Scientist: Which surface of the target does the binder cover?

Colleague: A patch of helix, strand and loop on the large ribosomal subunit protein mL53 from Dothideomycetes, mixing hydrophobic and basic side chains. The binder is a nanobody. All structures and binding effects here come from computation rather than measurement.

Scientist: Here is the target: MRSIAPTSCRRLACLPSSSSSQHPLLPAIMITRFLTDVRVTFNPFSLRSKPARLFLSLIPPNARSDGMKIESKMLPRTSKEPASLALKFKDGKEMNLNLDKMRIPEVMEEVDRHSRQLARKEELNGN

And the starting nanobody: QVQLAESGGGLVQAGGSLRLSCAASGRTDDLSWMGWFRQAPGKERDFVAGILFHHDLIYYADSVKGRFTITRDNYKNTLYLQMDSLKPEDTAVYYCKGAGAYHYDYYESDVWGQGTLVTVSS

Predicted structure:
């Protein structure tokens, strides 16, 4: 049972974000709907696999059934290649991130920056 | 704390099969990955197979693909390794490893079992 949700007020019945500048969007949730391909590359002998595992936890469980391709690639024991994340977006943009050098909030911001651009483009095109 | 206990090792003739088990107990809710490693006499510990719990991504070392099958029973918090078509080169102590992913600062280390010996005779 997690009781982390309630911080300053009870989230169950939290009084409305009445002054919430918070539009219906959730803060700190990575925008994943524009991703089409996710490949995580890691060395299973290294603690460096933790960022890869954390990133996968941020992807919704129904993403594969919605069409996202999610796969992993194991690096050999002797490999000096860093843990990495290869992403492809619906517009064809490819992004390759070095997970050895990045913390997860930085990864999320890189993904969200491009996703927000795509969201804006969607709005302009008729929605 | 998570604790891991392996079982199922033993002596088997080449071509035979064994099934290893790794029971996880304690604070297992934080686990996001489990896997098998092995260490032959005089060699370094090598990766055998692993499963990433998010999206059920499974990976095998090339030397065991097609012969070994990793599975997980979420109800019992138990990881299995079905080993078929065993060869003398598969002789090793097999170790279970578990790792968490949530709250990077909160969950500090990976956990290893104590190992179970598999001997494959020709």
């Amino acid at each position: 049972m997690r009781s982390i949700a309630p911080t300053s007020c009870r989230r169950l019945a939290c009084l409305p974000s009445s002054s919430s500048s918070q539009h219906p969007l959730l803060p700190a949730i990575m925008i994943t709907r524009f991703l089409t391909d996710v490949r995580v590359t890691f060395n299973p002998f290294s603690l460096r696999s933790k960022p890869a595992r954390l990133f996968l936890s941020l992807i919704p469980p129904n993403a594969r059934s919605d069409g996202m391709k999610i796969e992993s690639k194991m690096l050999p024991r002797t490999s000096k290649e860093p843990a990495s994340l290869a992403l492809k977006f619906k517009d064809g943009k490819e992004m390759n991130l070095n997970l050895d050098k990045m913390r997860i909030p930085e990864v999320m911001e890189e993904v969200d920056r491009h996703s927000r651009q795509l969201a804006r483009k969607e709005e302009l095109n008729g929605n | 704390q998570v604790q891991l206990a392996e079982s199922g090792g033993g002596l088997v003739q080449a071509g035979g099969s064994l099934r290893l088990s790794c029971a996880a107990s304690g604070r297992t809710d934080d686990l996001s990955w489990m896997g098998w490693f092995r260490q032959a006499p005089g060699k370094e510990r090598d990766f055998v197979a692993g499963i990433l719990f998010h999206h059920d991504l499974i990976y095998y070392a090339d030397s065991v693909k097609g012969r070994f099958t990793i599975t997980r029973d979420n109800y019992k918090n138990t990881l299995y390794l079905q080993m078929d078509s065993l060869k003398p080169e598969d002789t090793a102590v097999y170790y279970c490893k578990g790792a968490g992913a949530y709250h990077y600062d909160y969950y500090e280390s990976d956990v290893w079992g104590q190992g179970t010996l598999v001997t494959v005779s020709s």

Numbering is sequential along each chain, with no antibody scheme. Each step swaps binder residues in the incumbent, the best design so far, and the residues they touch are the target's.

Take L52F with A101Y. Leu52 in CDR2 rests against Phe42 and Arg53, while Ala101 in CDR3 grazes Leu54. Does the pair favour binding?

Colleague: It is predicted to disfavour it, and no reliable pose emerges. Two added rings may crowd the interface, though either could be responsible.

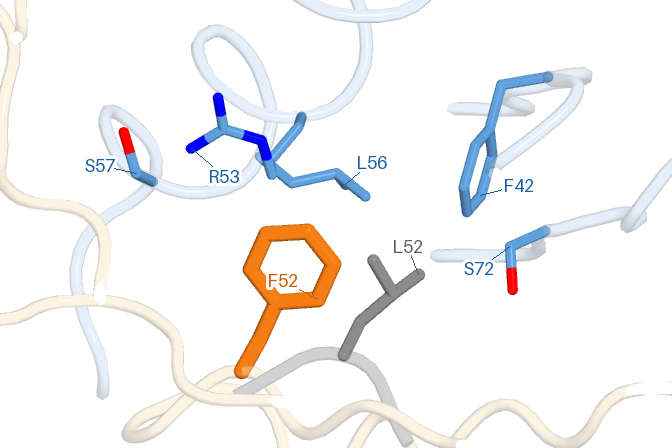
L52F near target Phe42 and Arg53, with the old side chain gray, the new one orange and target residues blue. Only one of the repeated predictions is pictured each time, with dashes for its possible hydrogen bonds; the discussion ignores those that don't recur across predictions.

Scientist: Would H54L with H55I make a stronger or weaker candidate? In CDR2, His54 touches Leu56 and Ser57. His55 touches Leu56, Ile59, Arg64 and Ile70, and hydrogen-bonds to the backbone of the first two.

Colleague: Weaker, by prediction, with the pose uncertain. Aliphatic side chains cannot hydrogen-bond, which may matter at position 55.

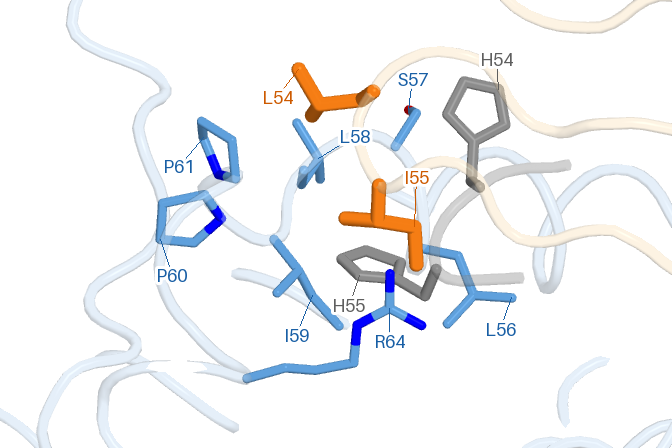
H54L and H55I beside target Leu56, Ser57, Ile59 and Arg64.

Scientist: Do Y59A and D110I do anything to binding? Tyr59 in CDR2 lies against Lys73 and Met74, hydrogen-bonding to the latter's backbone. Asp110 in CDR3 hardly reaches Leu47 and Arg53.

Colleague: Yes, they greatly strengthen predicted binding, and both carry forward. Ala59 keeps contact with Met74, and Ile110 packs against Leu47. Binder Trp33 and Phe37 gain Pro44, and binder Leu52 gains Leu56. A hydrocarbon probably suits Leu47 better than a charge does, but neither swap is isolated.

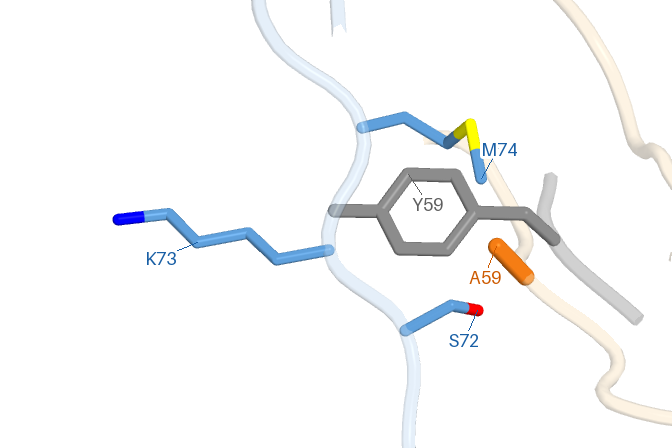
Y59A beside target Ser72, Lys73 and Met74.

Scientist: Comment on K97Y with I110M, both in CDR3. Lys97 hydrogen-bonds to the Pro44 backbone, and Ile110 sits against Leu47.

Colleague: They heavily disfavour modelled binding, leaving no dependable pose. Tyrosine may be unable to reproduce the lysine's bond, and flexible methionine may fit less snugly.

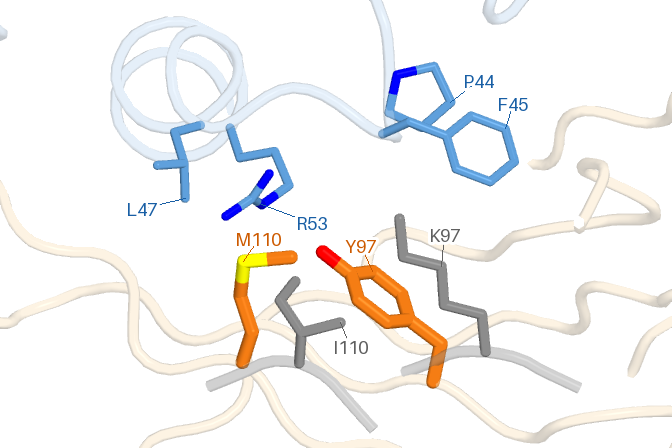
K97Y and I110M near target Pro44, Phe45 and Leu47.

Scientist: Stronger or weaker with L57I and A101V? Leu57 in CDR2 contacts Leu56, Arg64 and Ile70 through Ser72. Ala101 brushes Lys50, Arg53 and Leu54.

Colleague: Much weaker, the prediction suggests, and the pose is unresolved. Both add branching near the backbone, but the contacts don't explain the loss.

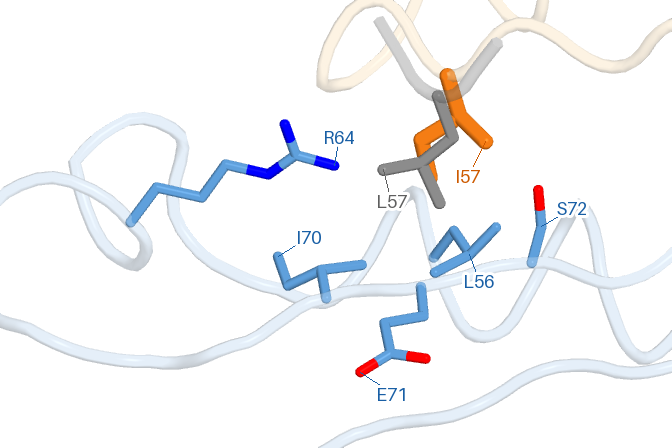
L57I among target Leu56, Arg64, Ile70 and Ser72.

Scientist: Do S32G, A59G and E108I have any effect? Ser32 in CDR1 hydrogen-bonds to Arg53, Ala59 touches Met74, and Glu108 in CDR3 forms a salt bridge with Arg53.

Colleague: Yes, computed binding weakens sharply, with no trustworthy pose. Removing two polar partners of Arg53 together is a plausible cause.

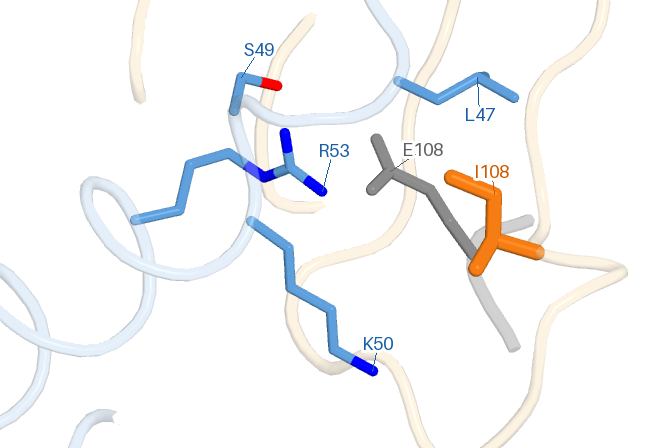
E108I near target Lys50 and Arg53.

Scientist: Do W33V, L57I and A59Y favour binding? Trp33 in CDR1 touches Pro44, Leu57 spans its patch from Leu56 to Ser72, and Ala59 meets Met74.

Colleague: They strongly favour it in the prediction, and all three join the incumbent. Val33 and binder Lys97 pack against Phe45, and Ile57 against Ser72. The restored Tyr59 covers Pro44, Ser72 and Met74 and hydrogen-bonds to Ser72. Binder Phe37 and Phe47 lose Pro44, and binder Arg45 loses its backbone bond to Arg77. Shrinking position 33 may let the surfaces settle differently, though the credit is shared. Evidently Ile57 can be accommodated in this company.

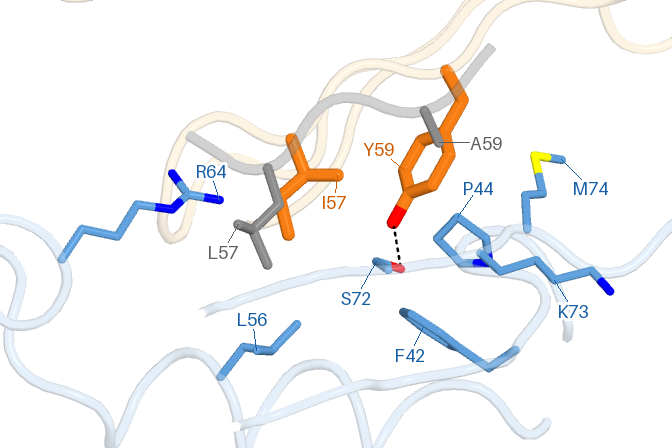
L57I and A59Y near target Pro44, Leu56, Ser72 and Met74.

Scientist: Would S32A with G50T be stronger or weaker? Ser32 bonds to Arg53, and Gly50 in CDR2 just reaches Phe45.

Colleague: Far weaker, it is predicted, without a settled pose. Alanine lacks the hydroxyl, and threonine may need room that isn't there.

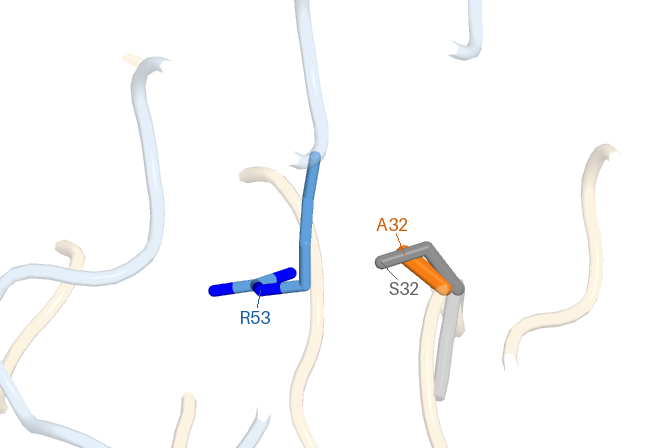
S32A beside target Arg53.

Scientist: Do G35L and Y104G change anything? Gly35 in CDR1 skims Phe45, and Tyr104 in CDR3 skims Lys50.

Colleague: Yes, expected binding drops steeply, and the pose is in doubt. Leucine might crowd Phe45, or glycine might loosen the loop.

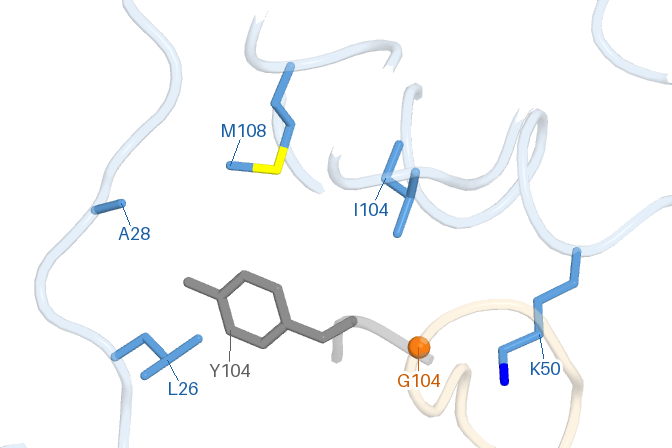
Y104G near target Leu26, Lys50 and Ile104.

Scientist: Comment on Y59T with Y106S. Tyr59 covers Pro44 and Met74 and bonds to Ser72, while Tyr106 in CDR3 leans on His23.

Colleague: They greatly disfavour predicted binding. Thr59 retains only Met74. Ser106 makes a backbone hydrogen bond to Lys50, binder Leu52 gains Phe42, and binder Tyr104 meets target Ile104 and Pro105. Those gains may not repay losing the ring's reach at 59.

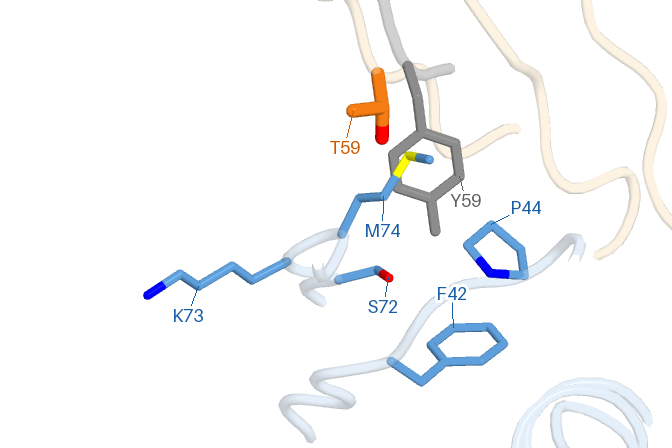
Y59T near target Pro44, Ser72 and Met74.

Scientist: Stronger or weaker with S32L, H54N and I110E? Ser32 bonds to Arg53, His54 rests on Leu56 and Ser57, and Ile110 on Leu47.

Colleague: Weaker, as modelled. Leu32 finds no lasting contact, Asn54 only grazes the histidine's partners, and Glu110 merely brushes Phe45. Binder Leu52 loses Arg53, as does the backbone of binder Gly100. The loosened hold on that helix probably contributes.

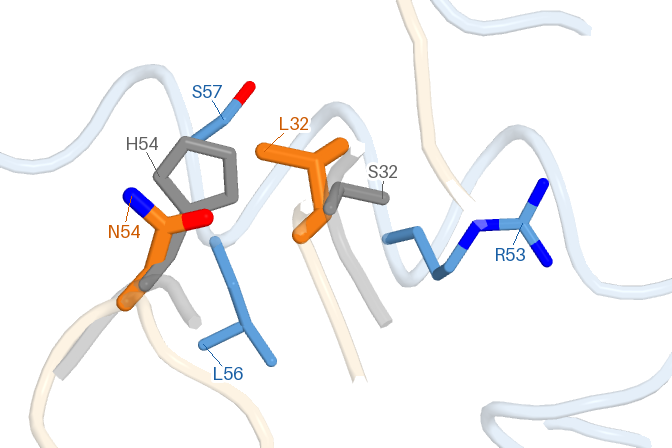
S32L and H54N beside target Arg53, Leu56 and Ser57.

Scientist: Do V33W and I110E affect binding? Val33 touches Phe45, and Ile110 touches Leu47.

Colleague: Yes, they weaken it greatly in the prediction, with no credible pose. Tryptophan fitted earlier designs but may now compete with binder Tyr59 near Pro44, while glutamate is a poor partner for leucine.

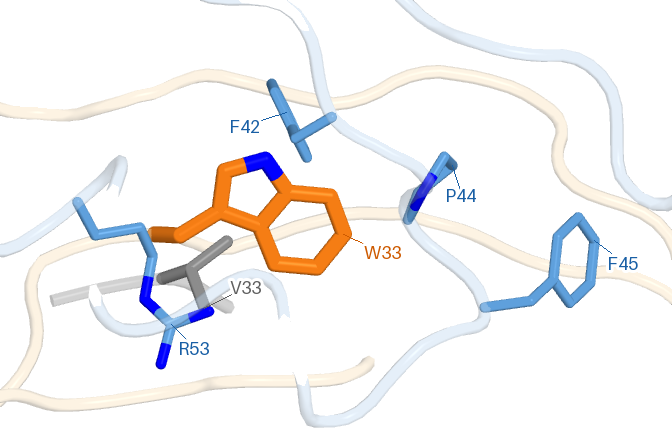
V33W near target Pro44, Phe45 and Arg53.

Scientist: Is V33W favourable with H54N instead? That replaces the valine on Phe45 and the histidine on Leu56 and Ser57.

Colleague: It is computed to be very unfavourable, again without a clear pose. Both reversions to tryptophan cast suspicion on its bulk, but neither isolates it.

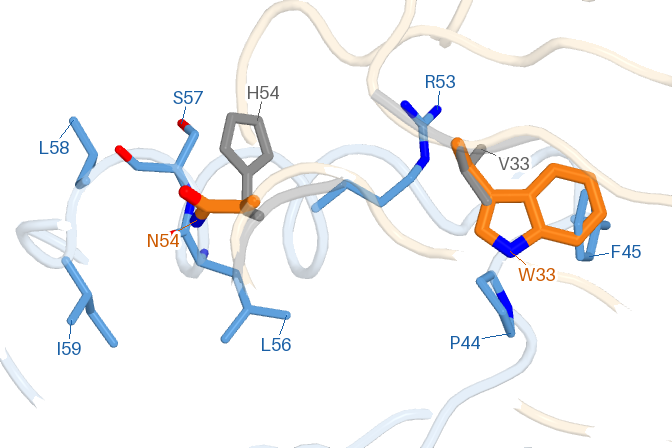
V33W and H54N near target Phe45, Leu56 and Ser57.

Scientist: Would V33A with Y102M be stronger or weaker? Val33 meets Phe45, and Tyr102 in CDR3 lightly touches Lys50 and Leu54.

Colleague: Much weaker, by prediction, and the binder cannot be placed reliably. Alanine may be too short for Phe45, or the tyrosine may support its loop.

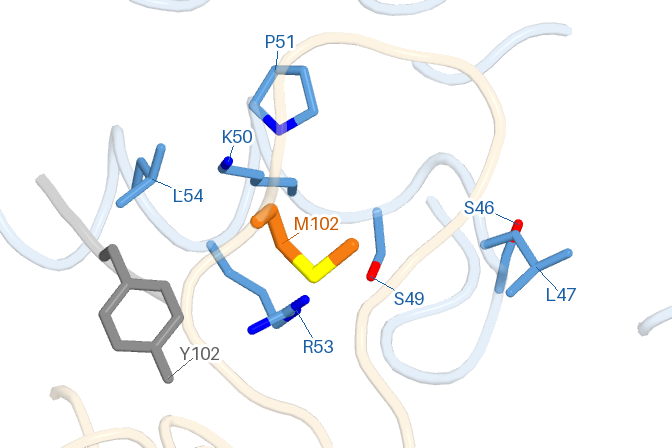
Y102M near target Lys50, Arg53 and Leu54.

Scientist: Do A99I and Y106G, both in CDR3, do anything? Ala99 scarcely touches Arg53, and Tyr106 lies against His23.

Colleague: Yes, they strengthen predicted binding, and both enter the incumbent. Ile99 packs against Phe45, and Gly106 makes a backbone hydrogen bond to Lys50, although binder Gly100 loses its bond to Arg53. Better burial of Phe45 may help. Ser106 also made the Lys50 bond, so that alone guarantees no gain.

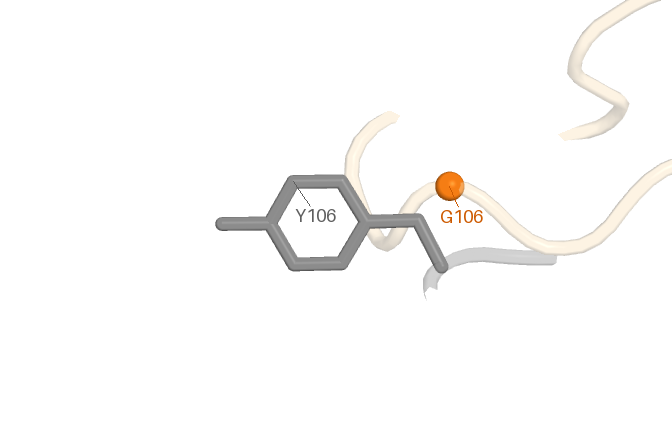
A close-up of Y106G, with no target residue near enough to draw.

Scientist: Comment on G50R with E108P. Gly50 grazes Phe45, while Glu108 lies against Lys50 and pairs with Arg53.

Colleague: They strongly disfavour modelled binding, leaving the pose undetermined. Proline forfeits the salt bridge, and arginine probably wants more space than Phe45 leaves.

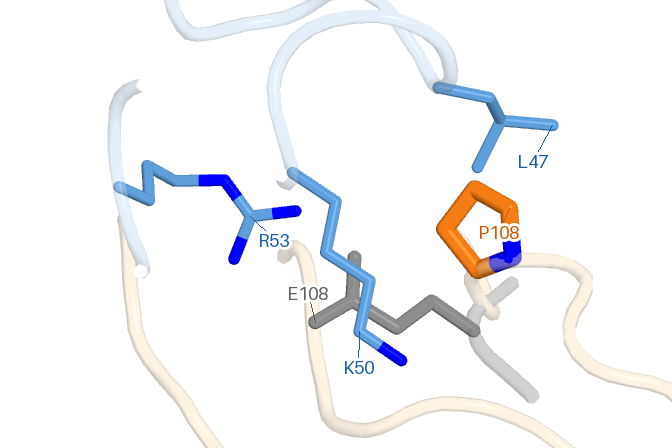
E108P near target Lys50 and Arg53.

Scientist: Stronger or weaker with L52K and I110R? Leu52 rests against Arg53, and Ile110 against Leu47.

Colleague: Far weaker, the prediction says, with no convincing pose. Both bring positive charge to an already basic surface, which may repel them.

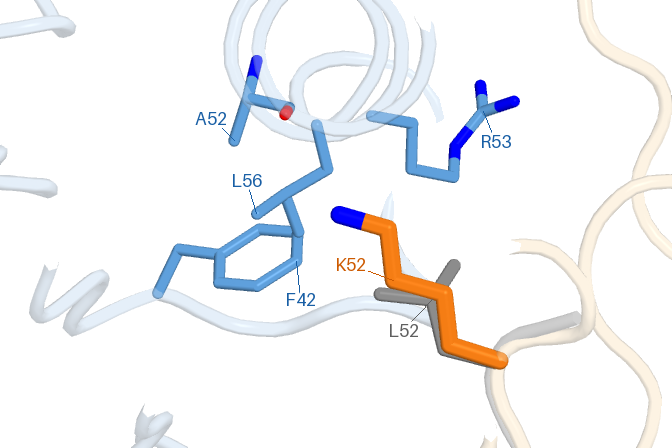
L52K near target Phe42, Arg53 and Leu56.

Scientist: So which design is best overall?

Colleague: The incumbent carrying W33V, L57I, A99I, Y106G and D110I, with Tyr59 restored. Its predicted binding is far better than the start's, and its modelled interface is confident.

Its sequence is: QVQLAESGGGLVQAGGSLRLSCAASGRTDDLSVMGWFRQAPGKERDFVAGILFHHDIIYYADSVKGRFTITRDNYKNTLYLQMDSLKPEDTAVYYCKGIGAYHYDGYESIVWGQGTLVTVSS

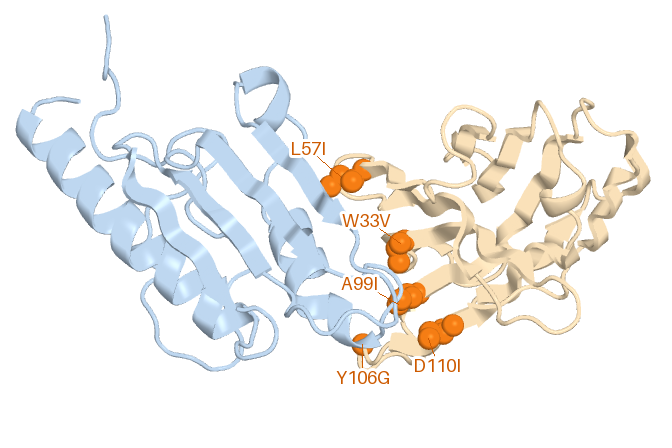
The final complex, with the target pale blue, the binder pale orange and side chains that differ from the start as orange spheres.

Scientist: What does this target want from a binder?

Colleague: The predictions favour hydrophobic cover for target Phe45, from binder Val33, Ile99 and framework Phe37 and Phe47, with Lys97 bonding to its backbone. They favour binder Ile110 against Leu47, and Ser32, Glu108 and Leu52 as hydrogen-bonding, acidic and nonpolar partners for Arg53.

Binder His54 and His55 hold the region around Leu56, while Ile57 and Tyr59 lie along the strand at Ser72. Binder Gly106 bonds to Lys50, and Glu44 pairs with Arg77.

Since the swaps come in groups, the cautions are tentative. The predictions argue against enlarging binder Gly35 or Gly50, moving away from valine at 33 in this arrangement, putting charge at 52 or 110, and stripping the polar partners from target Arg53.